# Tuning a helical minibinder against Moraxella gp17

The starting design was an 88-residue minibinder that laid its second and third helices across tail completion protein gp17 from Moraxella, covering a target helix and the strand beside it. Every complex described here was modeled, and the binding outcomes were predicted from those models rather than measured.

Target sequence, possibly a single domain of the protein: MDSYALMYPILSTLVDKRAYVDYVPEQPTGKLIAPPYIVYREIDAIADNVLDEFLGVEYVRVQVDVYHKTHLECRKLSNQVIAVMLSSIKYCEFISRQRLYDPDTKFARYSMDFQFSTTVA

Starting binder: QDEDEEDYDEDLEEYAEMLLERIKRMITRMYQRLKKNGDGADFEELMKPYEAYARLFRKMQRLFVLFLRDEDGEEALREMKKIIRALQ

Binder helix 2 made mostly polar contacts. Its Glu10, Glu13 and Glu17 faced the target's His71, Arg75 and Arg97, and its Lys24 paired with target Glu93. Helix 3 set Phe64, Val65 and Leu68 against a largely nonpolar surface around target Ile82, Leu86 and Phe94, while its Gln61 hydrogen-bonded to the target backbone. At one end, binder Tyr31, Phe43 and Met47 covered a patch formed by target Val50, Leu51 and Phe54.

## Around the target's Leu51 patch

Trial 1 combined Y31W in helix 2 with Y50I in helix 3 and was computed to be strongly unfavorable. Binder Tyr31 had rested on target Leu51, which binder Tyr50 only grazed. The variant could not be placed reliably on the target, so there were no new contacts to read. A larger ring may have crowded the patch, or the β-branched isoleucine may have disturbed the binder's own packing.

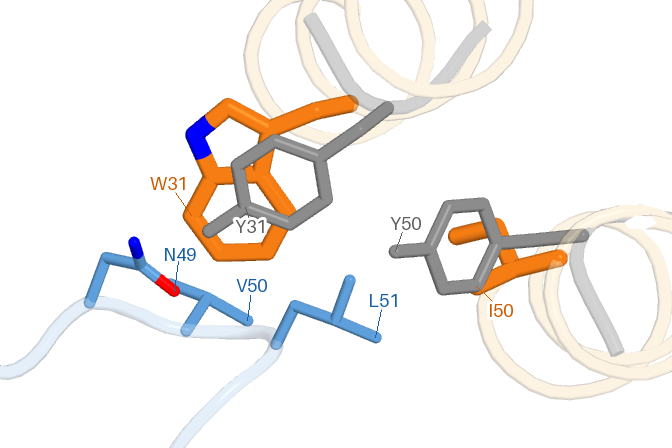
Y31W and Y50I overlaid on the earlier complex near target Asn49, Val50 and Leu51, with old side chains gray, new ones orange and target residues blue. The close-ups each come from a single predicted structure, whose polar contacts are dashed; the text goes by what most predictions agree on, which may be fewer bonds.

Trial 2, Y31R with L68T, also came out as strongly unfavorable in the computation. Binder Leu68 had leaned on target Asn79 and Ile82, and the variant had no dependable docking position. Both swaps put more polar side chains at packing sites, which plausibly made those sites costlier to bury.

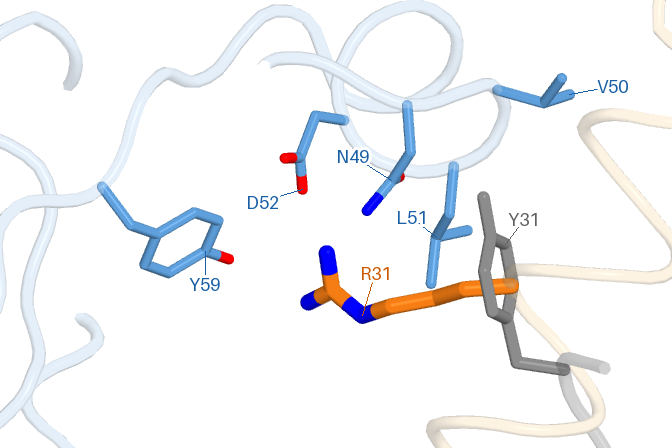
Y31R superimposed on the earlier complex beside target Val50, Leu51, Asp52 and Tyr59.

In trial 3, E10I, Y31I and Q61N together were computed to be highly unfavorable. Binder Glu10 had hydrogen-bonded to target His71, and binder Gln61 to the backbone of target Cys92 and Phe94. Isoleucine's side chain cannot make the former bond, and asparagine, a carbon shorter than glutamine, might not reach the backbone. With the variant's placement uncertain, these remained guesses.

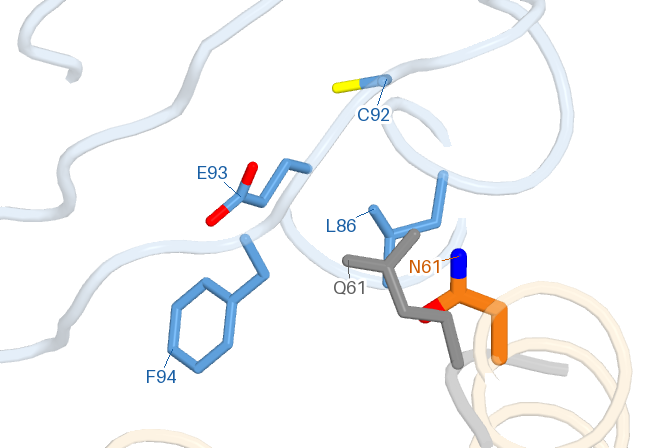
Q61N overlaid on the earlier complex with target Leu86, Cys92, Glu93 and Phe94.

Trial 4 paired T28Q with Y31G, both in helix 2, and the computed result was favorable. Position 28 made no lasting target contact before or after, and glycine gave up the tyrosine's packing on target Leu51. The gains appeared elsewhere: binder Lys35 formed a salt bridge with target Glu53, binder Tyr50 met target Phe54, and binder Glu10 settled against target His71.

Glycine usually destabilizes a helix, but removing a bulky ring may have let the surrounding surface fit better. Neither swap was tested alone, and both went into the working design.

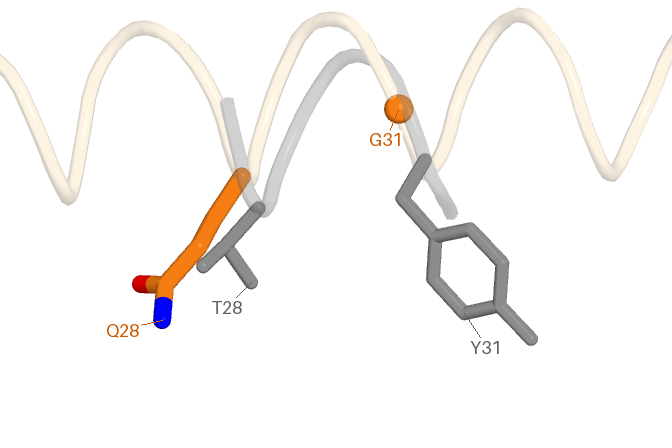
Y31G and T28Q, with the old binder superimposed on the new complex and no target residue near enough to draw.

## The target's Phe94 strand and the binder's loops

The lone swap in trial 5, K24R, was computed to be favorable and was kept. On helix 2, Lys24 had formed a salt bridge with target Glu93, whereas arginine lay against target Ile95. The contact between binder Tyr50 and target Phe54 also disappeared. Arginine's longer reach and flat guanidinium group may have suited the strand surface well enough to outweigh an exposed ion pair, which often contributes little in water.

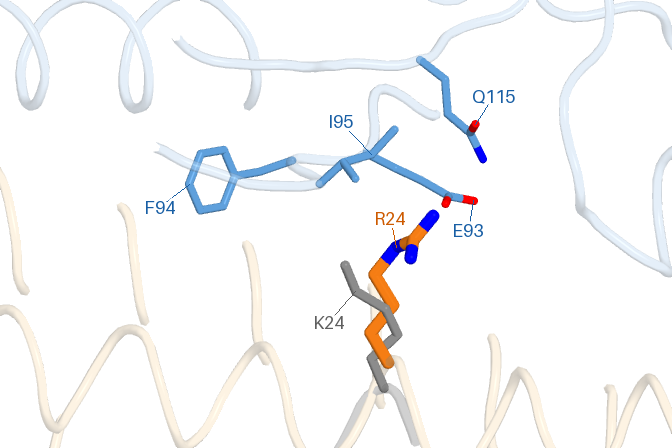
K24R beside target Glu93, Phe94, Ile95 and Gln115.

Trial 6 introduced D2P and G38L, with an essentially neutral computed effect. Both positions lay in binder loops and had no persistent contact with the target in either form, which probably explained the indifference. Binder Arg24 picked up packing against target Glu93, but the working design stayed as it was.

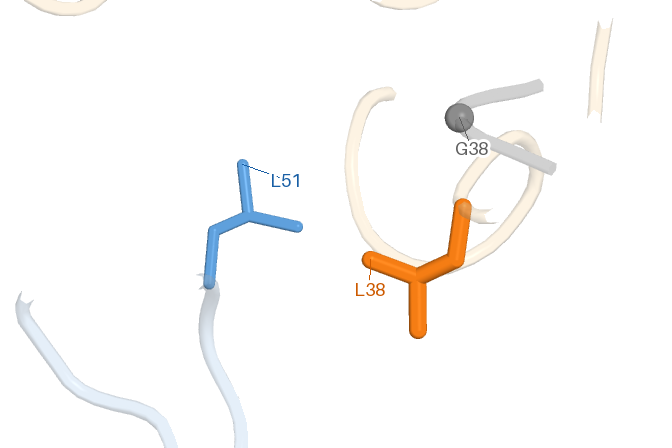
G38L near target Leu51, with the old binder overlaid on the new complex.

For trial 7, F43W plus Q61F in helix 3, the prediction was strongly unfavorable. Binder Phe43 had touched target Phe54, while binder Gln61 had rested on target Leu86 and bonded to the backbone of target Cys92 and Phe94. No trustworthy arrangement emerged for the variant. Phenylalanine cannot satisfy exposed backbone groups, so a need for glutamine's amide and reach would fit both this trial and trial 3, although other swaps were present each time.

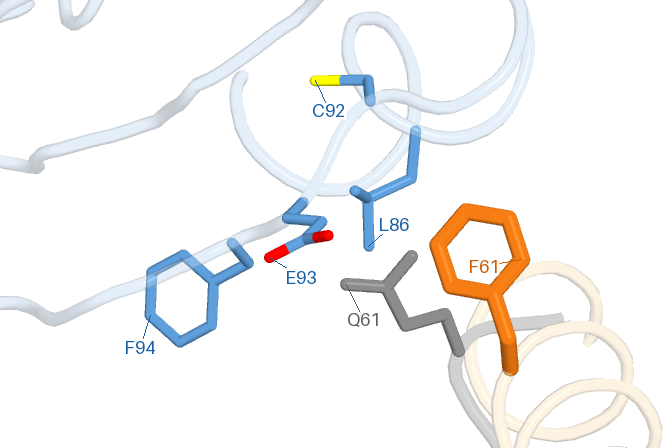
Q61F superimposed on the earlier complex among target Leu86, Cys92, Glu93 and Phe94.

## Along the target's Ile82 helix and away from it

Trial 8 made E10N and R69Y and was computed to be markedly unfavorable. Binder Glu10 had engaged target His71 and formed a salt bridge with target Arg75. On helix 3, Arg69 had lain over target Ala83 and hydrogen-bonded to target Ser87. The variant's position could not be established. Losing the negative charge, or replacing a flexible donor with a stiff ring, could each have contributed.

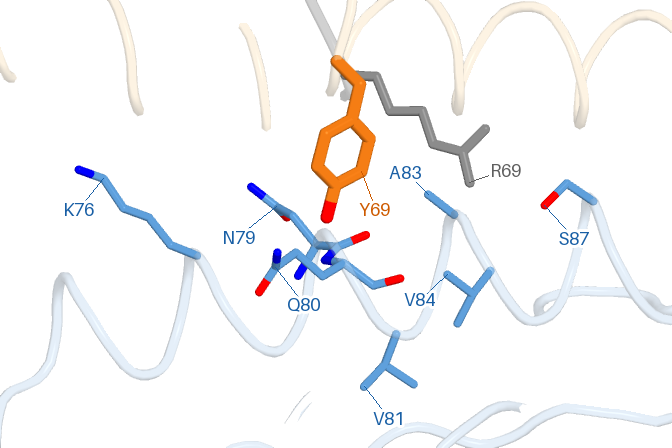
R69Y overlaid on the earlier complex near target Asn79, Gln80, Ala83 and Ser87.

M26K, A54K and F64Y made up trial 9, and the set was computed to be very unfavorable. Binder position 26 stayed off the target, and the new Lys54 only brushed target Asn49 and Leu51. Binder Tyr64 kept the phenylalanine's packing on target Ile82 and Phe94, while binder Arg69 lost its bond to target Ser87. These modest changes hardly explained so large a drop. One possibility was that Met26 supported the binder's own fold, where a charge would be poorly tolerated.

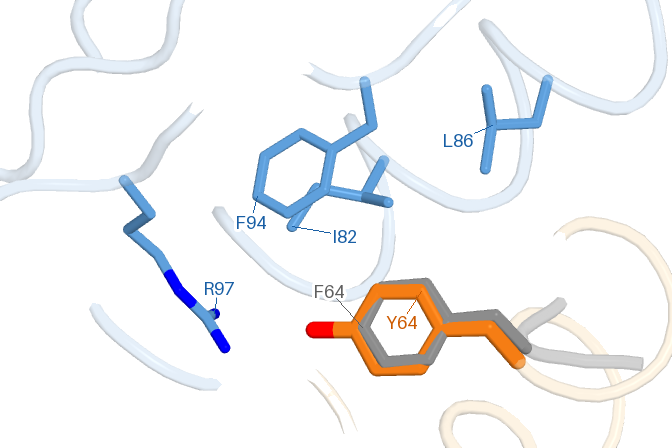
F64Y among target Ile82, Leu86, Phe94 and Arg97.

Trial 10, K81Q, was computed to be neutral and was not kept. This helix 4 position did not engage the target with either side chain. A salt bridge appeared between binder Glu13 and target Arg97, without any evident overall benefit.

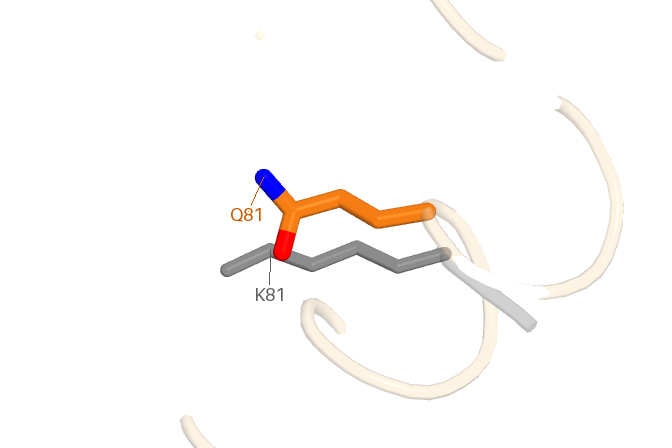
K81Q, with no target residue close enough to show.

## The rim near target Glu53

Trial 11 brought together Q1S, K35L and R62E, for a strongly unfavorable computed outcome. Of the original binder residues, only Lys35 on helix 2 had held the target, lying along its Val50 and Glu53 and pairing with the latter's charge. The variant found no reliable placement. Loss of that pairing was a reasonable suspect, though the charge reversal at binder position 62 could also have mattered.

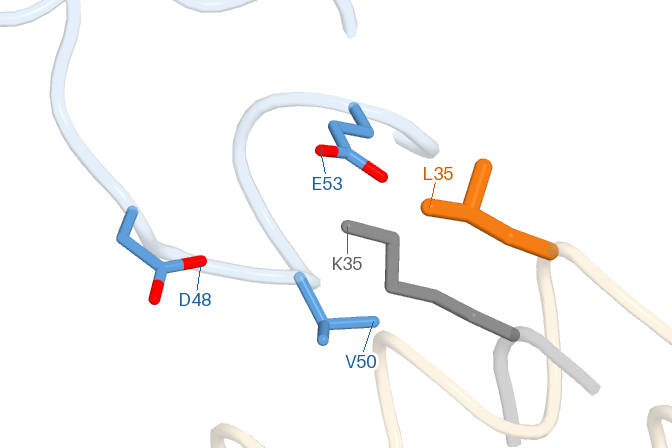
K35L superimposed on the earlier complex beside target Asp48, Val50 and Glu53.

Tested alone in trial 12, K35Y was computed to be strongly unfavorable too. Tyrosine still touched target Val50 but lost both the packing and the salt bridge with target Glu53. New contacts from binder Leu20 to target Phe94 and from binder Leu34 to target Leu51 did not compensate. The site seemed to prefer lysine's combination of a flexible hydrocarbon stem and a positive tip.

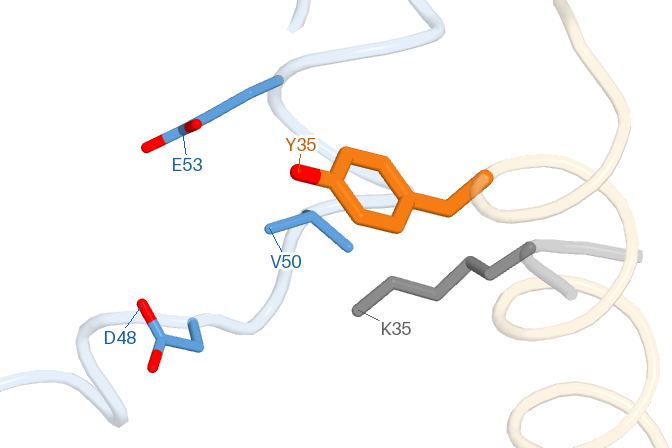
K35Y next to target Asp48, Val50 and Glu53.

In trial 13, the computed effect of Q1S, K35L and D39G was unfavorable. Binder Leu35 lay against target Glu53 and Phe54 but could form no salt bridge. The binder's loop positions 1 and 39 remained out of steady contact, and its Glu6 gained packing on target Leu72. All three variants that removed the charge at position 35 had fared worse, suggesting that nonpolar contact was a poor substitute. The working design retained Lys35.

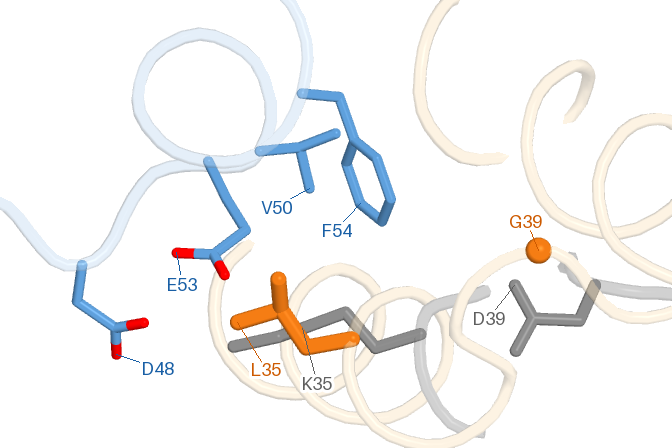
K35L and D39G with target Asp48, Val50, Glu53 and Phe54.

## The target's arginines and the surface around Asp52

Trial 14 combined E14D, A54K and F64Y and was computed to be favorable, so all three entered the working design. On helix 2, Glu14 had scarcely reached target Arg75, whereas the shorter Asp14 formed a salt bridge with it as binder Glu10 lost its own. On helix 3, Ala54 had made no lasting contact, but Lys54 paired with target Asp52 and hydrogen-bonded to target Tyr59. Binder Tyr64 preserved the ring packing on target Ile82 and Phe94 and added a hydrogen bond to target Arg97. Binder Gln32 also gained contact with target Val50, as did binder Leu34 and Phe43 with target Leu51.

Trial 9 had placed A54K and F64Y in the same background without producing those polar bonds. The contrast suggested that M26K was harmful, that E14D was helpful, or both. It did not establish the worth of any single swap.

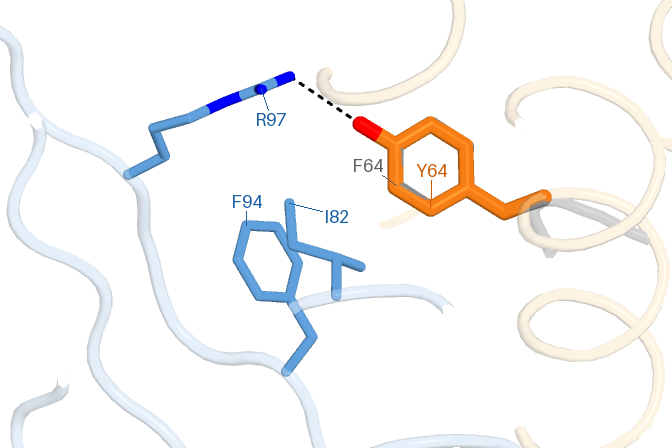
F64Y beside target Ile82, Phe94 and Arg97.

A strongly unfavorable prediction followed for E17L, the only swap in trial 15. Leucine maintained this helix 2 position's packing on target Phe94 but gave up the salt bridge to target Arg97, and binder Tyr64 lost its bond to that same arginine. Binder Glu17 may therefore have both balanced the arginine's charge and held it where the tyrosine could reach it.

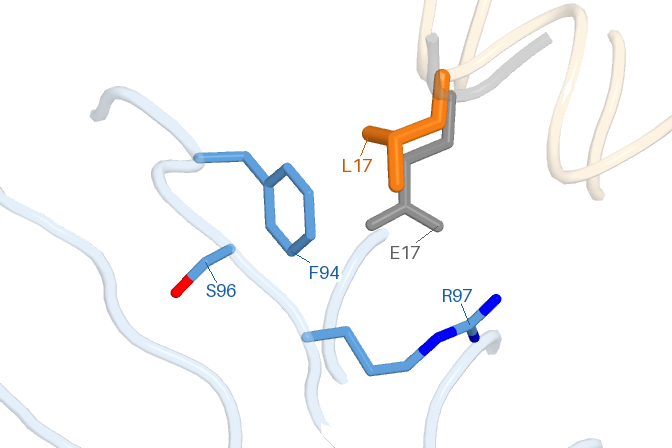
E17L near target Phe94, Ser96 and Arg97.

Trial 16, D2P with E51F, was computed to make little difference and was not carried forward. Binder position 2 stayed clear of the target, while Phe51 on helix 3 reached target Leu55, which the glutamate had not engaged. Binder Glu10 regained its salt bridge to target Arg75 but stopped packing on target His71, and binder Gln32 left target Val50. The gains and losses may simply have canceled.

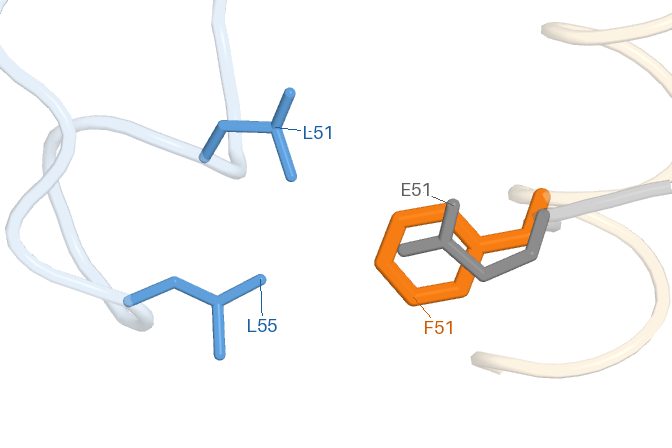
E51F beside target Leu51 and Leu55.

## The interface as a whole

The best design overall came from trial 14 and carried E14D, K24R, T28Q, Y31G, A54K and F64Y. It was computed to be far more favorable than the start, and its interface was predicted with confidence.

Final binder: QDEDEEDYDEDLEDYAEMLLERIRRMIQRMGQRLKKNGDGADFEELMKPYEAYKRLFRKMQRLYVLFLRDEDGEEALREMKKIIRALQ

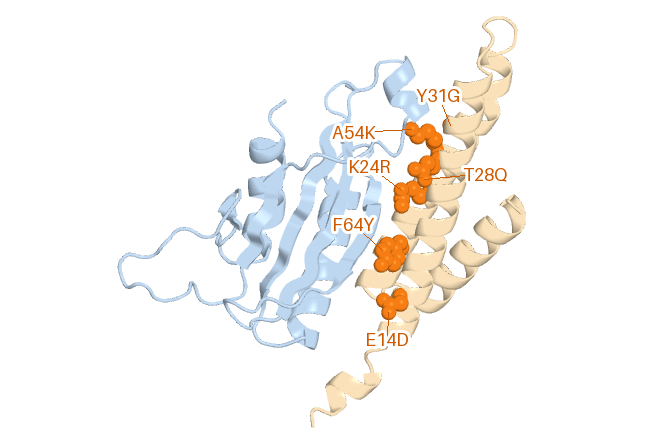
The whole final complex, with the target pale blue, the binder pale orange and side chains that differ from the start as orange spheres.

The predictions favored a nonpolar center flanked by matched charges. Along binder helix 2, that meant acidic residues at 10, 13, 14 and 17 facing the target's His71, Arg75 and Arg97, with the clearest evidence for Glu17. Arginine was preferred to lysine at binder position 24, where it ultimately lay on target Ile95 and joined binder Gln28 in engaging target Asp48. Lysine was favored at binder position 35, although in the final model it rested on target Val50 and Phe54 without the earlier salt bridge, so that pairing may not have been its whole value.

On helix 3, the favored design used Tyr64, Val65 and Leu68 to cover the target surface around Ile82, Leu86 and Phe94, with binder Gln61 supplying an amide to the target backbone. Binder Leu34, Phe43, Met47 and Tyr50 surrounded target Leu51, and binder Lys54 offered a positive charge to target Asp52. Glycine at binder position 31 was supported only in combination with Gln28.

The predictions argued most directly against trading binder Glu17 or Lys35 for uncharged, more hydrophobic residues. With less certainty, because the swaps came in groups, they also disfavored replacing binder Gln61, making position 68 polar or putting a charge at 26. The swaps tried at binder positions 2, 38 and 81, all out of steady contact with the target, offered no predicted gain.